Minibinder variants against Ehrlichia canis YbeY

The target was endoribonuclease YbeY from Ehrlichia canis: MIEINVYYKKWYNVIRKPKSFVKNIINTSLIDLNIYEYKPIISIVLANNKLLQQLNYEYRKKNKPTNVLSFPYNKLDKNCYLGEIFISLDVLMNESVDLNIPIEHHTSHMLIHGLLHILDYDHEEPLDQYIMESIEIKLLDKLGIKNPYVSRET

The starting minibinder was: MSRSTGRRLTEEEFERKAAELEERYEEAKNGSEAEKKEAAEAMKDALKRAPSADSPSFRELYRLKMELRYGPNEDYQ

In silico complex, binder last:
């Protein structure tokens, strides 16, 4: 089950049905990862720069906004509360423009990225970063989204 | 980020804890920022130990935590 808090109302101006959008991305990812049957619980907070800056300072001692922060809480288990994912609309919009990709595609990537972090894909060696990116590419492909790690300029 | 390691609460233990923390919310909501943060941290700790997150009590406690910690930004979903 996915608990979605639209903390920053401007998300509704950018993605028409943001709760449904997030639910689809996360559930598709859980199904493809073969963990949907655990019925894990994940909290998603669709937020702004102010909240992400507060969290980034509190937990990482960096007094600036960031795109995504993920807080893993439990190892995967039946009906477990896996963690929280916080996403800044403002950072994502700026990055979407800079990268020349649709905001929906960039948000999908950041959601998947945050999900893999709460599943603990990022705590190992540099080779694990390569594995994590490969999983992201696969999941995005199932959603019809191009590989974000390939340079593209037109 | 560190994972919490407390044991999972039973359904009954969680319901009692949630009711206790909802009362603590009523006391803290007009308190100092430190009192709000302390109450919100207690709520987060209980949520991490929930036997399941598929309950009205879990949803309500999560909402109260967010309100105390980050303010009543439109308050509902």
């Amino acid at each position: 089950m996915i608990e979605i808090n639209v903390y920053y109302k401007k998300w509704y101006n950018v993605i028409r049905k943001p709760k449904s959008f997030v639910k689809n991305i996360i559930n598709t990812s859980l199904i493809d990862l073969n963990i949907y049957e655990y019925k894990p619980i994940i909290s998603i907070v669709l937020a702004n720069n102010k909240l992400l800056q507060q969290l980034n300072y509190e937990y990482r001692k960096k007094n600036k906004p960031t795109n995504v922060l993920s807080f893993p809480y439990n190892k995967l288990d039946k009906n477990c509360y896996l963690g929280e994912i916080f996403i800044s609309l403002d950072v994502l919009m700026n990055e979407s423009v800079d990268l020349n990709i649709p905001i929906e595609h960039h948000t999908s990537h950041m959601l998947i990225h945050g999900l893999l972090h709460i599943l603990d894909y990022d705590h190992e060696e540099p080779l694990d970063q390569y594995i994590m990116e490969s999983i992201e590419i696969k999941l995005l492909d199932k959603l019809g989204i191009k590989n974000p790690y390939v340079s593209r300029e037109t | 980020m560190s994972r919490s390691t407390g044991r999972r609460l039973t359904e009954e233990e969680f319901e009692r804890k949630a009711a206790e923390l909802e009362e603590r919310y009523e006391e803290a909501k007009n308190g100092s920022e430190a009192e709000k943060k302390e109450a919100a941290e207690a709520m987060k700790d209980a949520l991490k130990r929930a036997p399941s997150a598929d309950s009205p009590s879990f949803r309500e406690l999560y909402r109260l935590k967010m309100e105390l910690r980050y303010g009543p930004n439109e308050d509902y979903q």

All structures and binding outcomes described here were computed, not measured.

Mutant 1. The binder received histidine in place of Arg3, lysine in place of Tyr62 and histidine in place of Asn73, and ranked lower than its parent, the starting design. In the parent, loop residues Arg3 and Asn73 hydrogen-bonded to the target backbone at Asn74 and Tyr7 respectively, while Tyr62 on helix 3 touched target Ser43 and hydrogen-bonded to target Glu84. The mutant could not be placed reliably, and no single edit could be blamed.

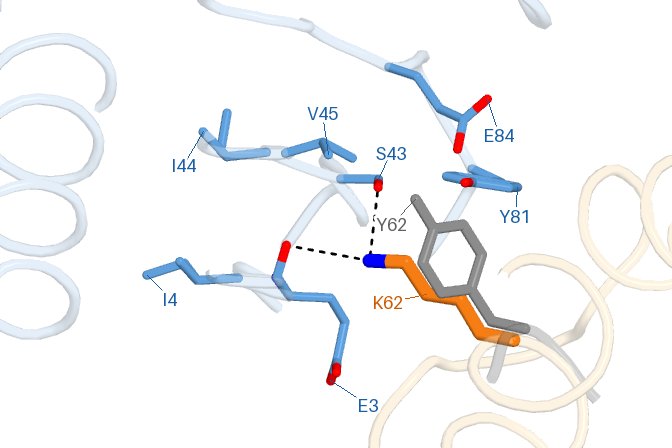
Lysine in place of binder Tyr62 near target Ser43 and Glu84, with the old side chain gray, the new one orange and target residues blue. The close-ups each come from a single predicted structure, whose polar contacts are dashed; the discussion ignores those that don't recur across predictions.

Mutant 2. Proline in place of Glu41, glutamine in place of Phe58 and leucine in place of Arg59 together ranked far lower than the parent. On helix 3, Phe58 had rested against target Tyr81 and Arg59 had formed a salt bridge with target Glu3. No dependable complex emerged. Removing Glu41 could have eased repulsion from target Glu58, but proline may also have distorted helix 2.

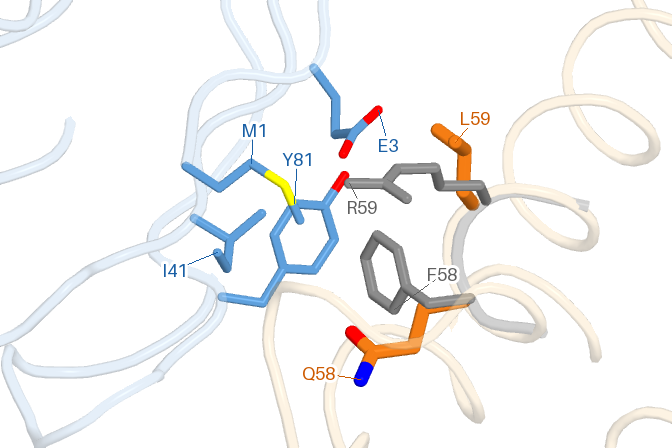
Leucine in place of Arg59 and glutamine in place of Phe58, overlaid on the parent's pose beside target Glu3 and Tyr81.

Mutant 3. With tyrosine in place of Phe58 as its only edit, the binder greatly underperformed the parent in silico. Its position on the target became uncertain. Since tyrosine adds only a hydroxyl, the site beside target Tyr81 probably accommodated the extra length or polarity poorly.

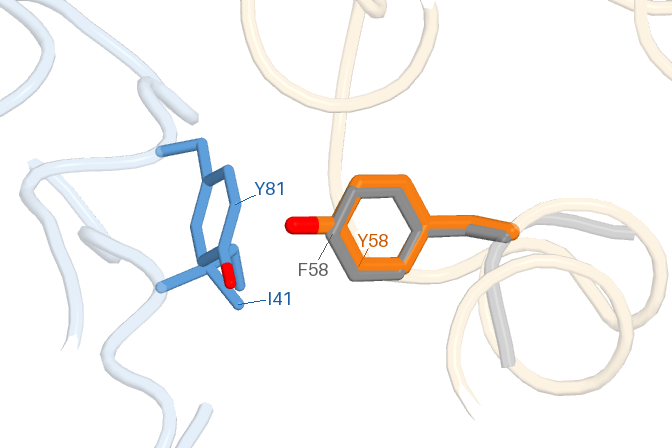
Tyrosine in place of Phe58, overlaid on the parent's pose beside target Ile41 and Tyr81.

Mutant 4. Alanine in place of Tyr62 ranked lower than the parent. No trustworthy pose was obtained, but a methyl group could hardly have replaced the ring against target Ser43, and it offered no hydrogen bond to target Glu84.

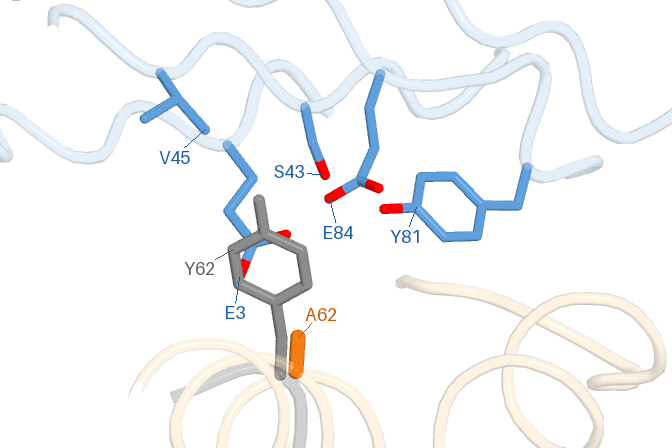
Alanine in place of Tyr62, with target Ser43, Val45 and Glu84.

Mutant 5. Proline in place of Asn73 ranked higher, and this mutant became the parent. In the loop after helix 3, proline kept the contact with target Tyr7 but gave up asparagine's hydrogen bond to that residue's backbone. The bond was evidently dispensable, perhaps because the rigid proline held the loop in a suitable shape.

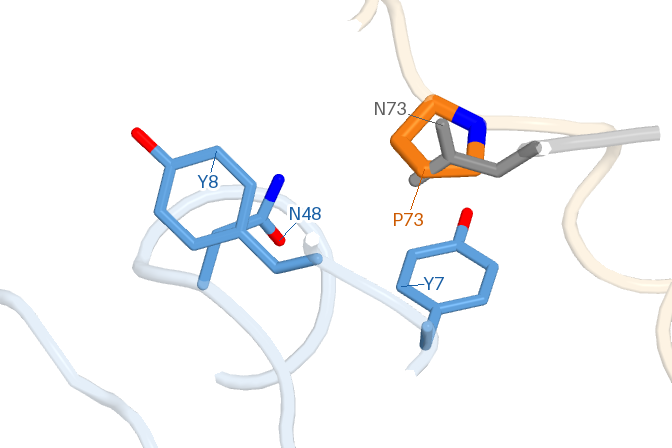
Proline in place of Asn73, with target Tyr7, Tyr8 and Asn48.

Mutant 6. Combining glutamate in place of Arg59 with phenylalanine in place of Tyr62 gave a much lower rank than the parent's. The complex could not be modelled with confidence. The first edit exchanged the salt-bridge partner of target Glu3 for a like charge, and the second removed the hydroxyl that had bonded to target Glu84. Either could have weakened predicted binding to these acidic residues.

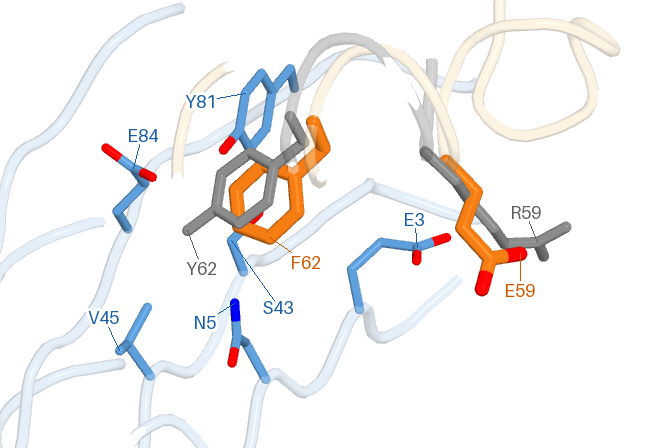
Phenylalanine in place of Tyr62 and glutamate in place of Arg59, with target Glu3, Ser43 and Glu84.

Mutant 7. This mutant had methionine in place of Arg8, tryptophan in place of Phe58 and proline in place of Arg69, and it ranked far lower. In the parent, loop residue Arg8 hydrogen-bonded to the backbone of target Lys78, Phe58 lay against target Ile41 and Tyr81, and Arg69 paired with target Glu58. Without a reliable pose, lost polar contacts, crowding by tryptophan and disruption of helix 3 by proline all remained possible causes.

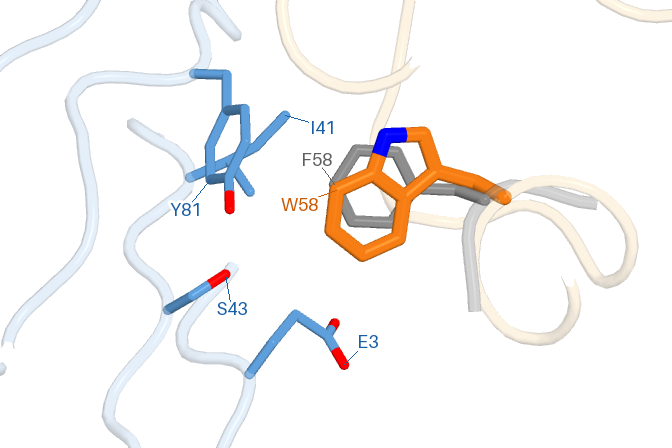
Tryptophan in place of Phe58, overlaid on the parent's pose near target Ile41, Ser43 and Tyr81.

Mutant 8. Arginine in place of Ser4, phenylalanine in place of Tyr70 and glutamate in place of Tyr76 outperformed the parent in silico, and all three were carried forward. On helix 3, Phe70 kept the backbone hydrogen bond to target Tyr7 and the packing against target Tyr7, Leu51 and Leu55, while trading target Phe86 for Gln54. That largely nonpolar patch may have suited a ring without a hydroxyl, although the edit was not isolated. In the loops, position 4 made no stable contact before or after, and position 76 went from resting on target Lys10 to grazing target Tyr8. Other gains included binder Asp54 touching target Met1 and the backbone of binder Arg69 bonding to target Gln54.

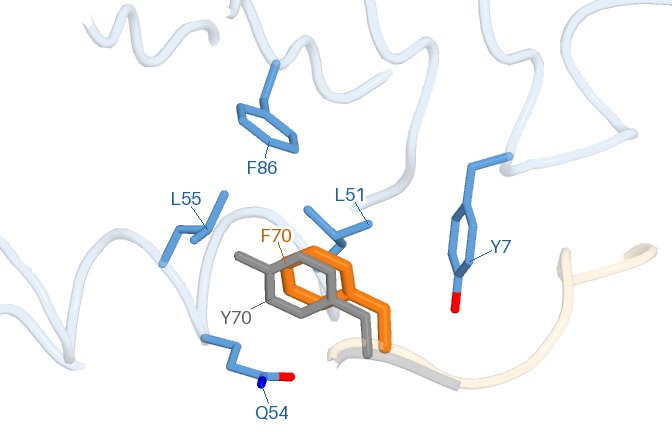
Phenylalanine in place of Tyr70, with target Tyr7, Leu51, Gln54, Leu55 and Phe86.

Mutant 9. With serine in place of Arg8 and isoleucine in place of Phe70, the design ranked far lower than its new parent. Arg8 had only brushed the target loop from Lys78 to Cys80, whereas Phe70 had been well seated against target Tyr7, Leu51, Gln54 and Leu55. Loss of the flat ring was thus the likelier cause, though no credible pose was available to check this.

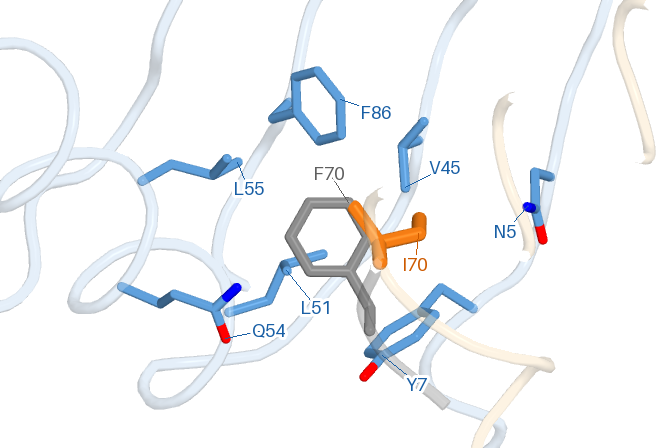
Isoleucine in place of Phe70, with target Tyr7, Leu51, Gln54 and Leu55.

Mutant 10. Tyrosine in place of Phe58, now made in the current parent, ranked much lower. Where phenylalanine had packed against target Tyr81, tyrosine touched target Glu3 and hydrogen-bonded to target Ser43 and Tyr81. Binder Arg8 gained a contact with target Asn79, but binder Asp54 left target Met1, and backbone hydrogen bonds were lost from binder Lys48 to target Asn74 and from binder Glu74 to target Tyr7. Satisfying the hydroxyl may have shifted the binder at the expense of distant contacts.

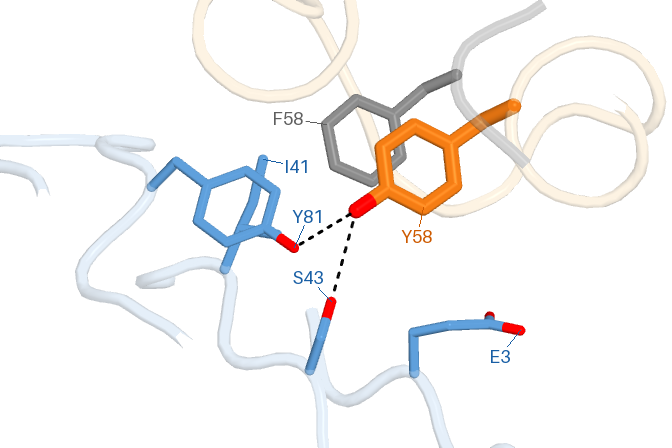
Tyrosine in place of Phe58, with target Glu3, Ile41, Ser43 and Tyr81.

Mutant 11. A binder carrying alanine in place of Asp54, proline in place of Arg69 and aspartate in place of Glu74 underperformed by a wide margin in silico. In the parent's loops, Asp54 touched target Met1, while Glu74 paired its backbone with those of target Tyr7 and Lys9, hydrogen-bonded to target Asn48 and formed a salt bridge with target Lys50. The mutant's placement was unresolved. The shorter aspartate may have fallen short of its partners, and proline removed the charge facing target Glu58 while possibly bending helix 3.

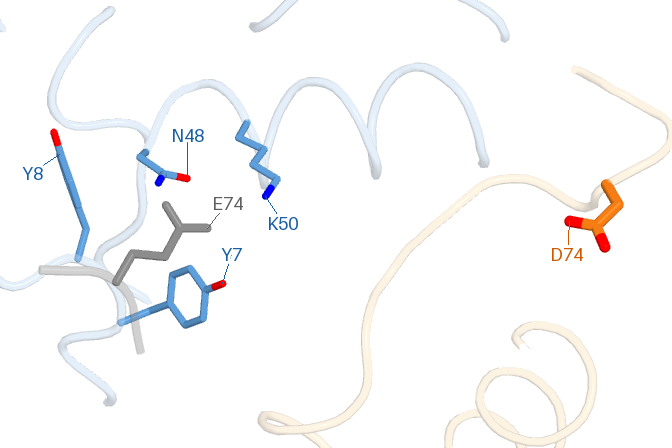
Aspartate in place of Glu74, overlaid on the parent's pose near target Tyr7, Asn48 and Lys50.

Mutant 12. Tyrosine in place of Thr5 and valine in place of Lys44 left the rank about level, and the parent was retained. Loop position 5 lost its hydrogen bond to the backbone of target Tyr73. On helix 2, position 44 exchanged a hydrogen bond to target Tyr59 for packing against target Tyr73. Binder Leu47 also settled onto target Tyr81, while binder Asp54 left target Met1. Either the gains offset the losses or these contacts mattered little.

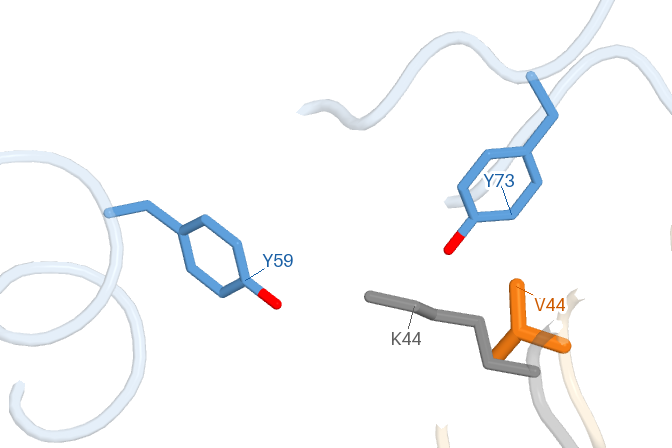
Valine in place of Lys44, with target Tyr59 and Tyr73.

Mutant 13. The edits were proline in place of Asp54, leucine in place of Arg69 and lysine in place of Glu74, and the mutant ranked lower. Pro54 reached target Glu3 and Ile41 as well as Met1, although binder Ala53 lost its contact with target Ile41. Positions 69 and 74 kept their backbone hydrogen bonds, but the salt bridges to target Glu58 and Lys50 and the hydrogen bond to target Asn48 disappeared. This suggested that the charged side chains contributed beyond what the backbone supplied.

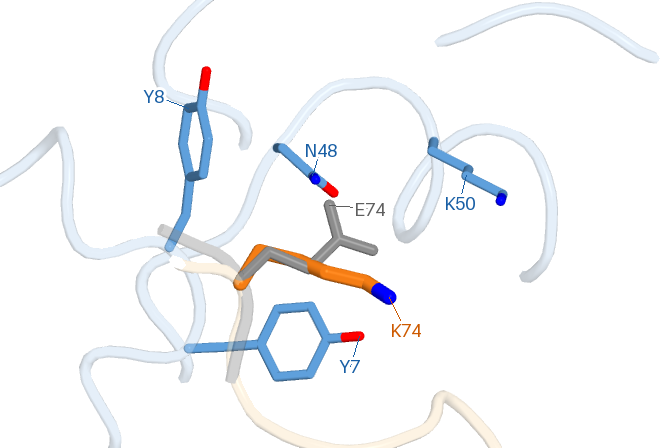
Lysine in place of Glu74, with target Tyr7, Asn48 and Lys50.

Mutant 14. Phenylalanine in place of Leu47, tyrosine in place of Phe58 and aspartate in place of Tyr62 ranked far below the parent. Leu47 on helix 2 had only skimmed target Tyr81, and the lack of a convincing pose left its replacement's role unknown. Tyrosine at 58 had already been costly alone, and aspartate at 62 probably added repulsion where the parent hydrogen-bonded to target Glu84.

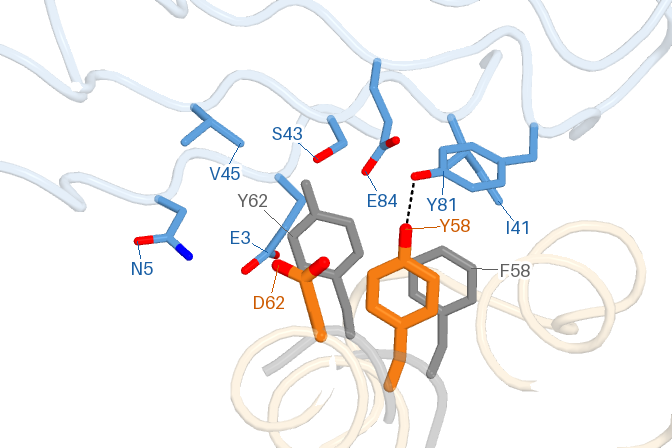
Aspartate in place of Tyr62 and tyrosine in place of Phe58, with target Ser43, Tyr81 and Glu84.

Mutant 15. A single edit, phenylalanine in place of Lys48, sharply underperformed the parent in silico. Lys48 on helix 2 had lain against target Tyr73, with its backbone hydrogen-bonded to target Asn74. The ring touched both target Tyr73 and Tyr81, but that bond was lost, as was the salt bridge from binder Arg59 to target Glu3. Contacts also changed at binder Asp54, Phe58 and Tyr62, suggesting that the bulky ring had nudged the interface out of register.

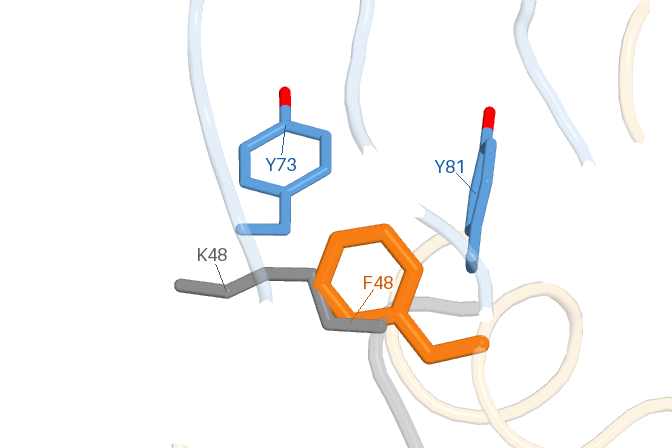
Phenylalanine in place of Lys48, with target Tyr73 and Tyr81.

Mutant 16. With tryptophan in place of Phe70, the binder ranked far lower. The larger ring still met target Leu51, Gln54 and Leu55, but the residue lost both its packing and its backbone hydrogen bond with target Tyr7. The backbone bond from neighbouring Arg69 to target Gln54 also went. The indole was probably too large to seat as phenylalanine had.

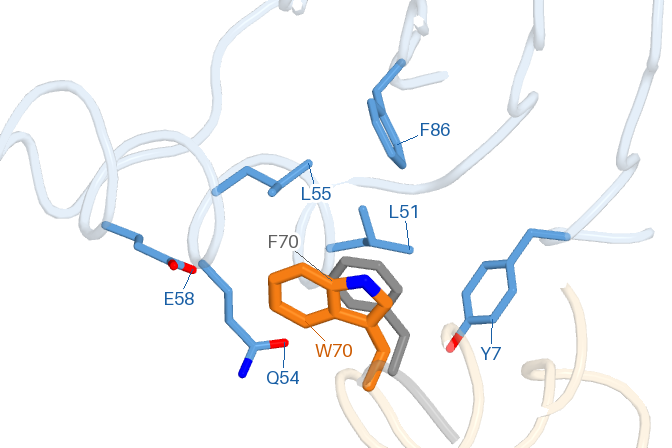
Tryptophan in place of Phe70, with target Tyr7, Leu51, Gln54 and Leu55.

Mutant 17. Isoleucine in place of Phe58 and tyrosine in place of Glu76 ranked higher than the parent, and both were kept. Position 58 moved its contact from target Tyr81 to target Met1, while binder Leu47 closed onto Tyr81. The restored Tyr76 only grazed target Tyr12, as glutamate had grazed target Tyr8. Binder Arg8 gained packing with target Cys80, and binder Glu41 a hydrogen bond to target Tyr59. Binder Lys37, Asp54 and Arg69 lost contacts with target Glu58, Met1 and Gln54 respectively. A compact nonpolar residue at 58 may have allowed a better fit, but neither edit was tested alone.

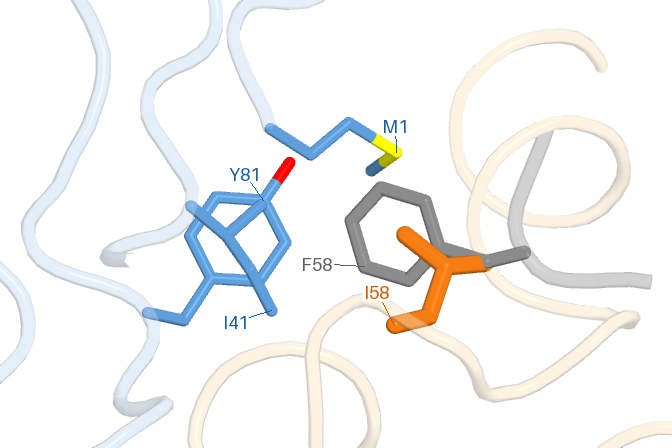
Isoleucine in place of Phe58, with target Met1, Ile41 and Tyr81.

Mutant 17 was the best design overall and ranked far higher than the start, with a confidently predicted interface. It differed from the start by Arg4, Ile58, Phe70 and Pro73, and its sequence was: MSRRTGRRLTEEEFERKAAELEERYEEAKNGSEAEKKEAAEAMKDALKRAPSADSPSIRELYRLKMELRFGPPEDYQ

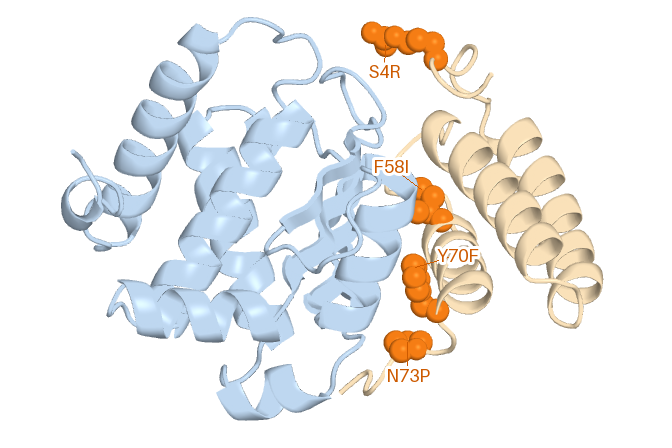
The final complex, with the target pale blue, the binder pale orange and side chains that differ from the start as orange spheres.

The predictions favored an interface carried by binder helix 3 and the loop after it. Position 58 did best with a nonpolar side chain of moderate size, isoleucine or phenylalanine, near target Met1, Ile41 and Tyr81. Position 62 favored tyrosine, whose ring met target Ser43 and whose hydroxyl reached target Glu84. Position 70 favored a single aromatic ring against target Tyr7, Leu51 and Leu55, and proline at 73 was the only edit to raise the rank by itself.

Around this core, the best design matched charges: binder Arg59, Lys65 and Arg69 paired with target Glu3, Glu84 and Glu58 respectively. It also kept binder Glu74 against the target segment from Val6 to Lys9, and binder Lys48 against target Tyr73 and Asn74. The evidence for positions 59, 69 and 74 came only from combined edits, and Lys65 was never varied.

The predictions most clearly disfavored tyrosine at 58, tryptophan at 70 and phenylalanine at 48, and to a lesser degree alanine at 62. With less certainty, they argued against prolines within the helices and charge reversals at 59 or 74. Extra local contacts were not favored when they came with the loss of backbone hydrogen bonds to the target.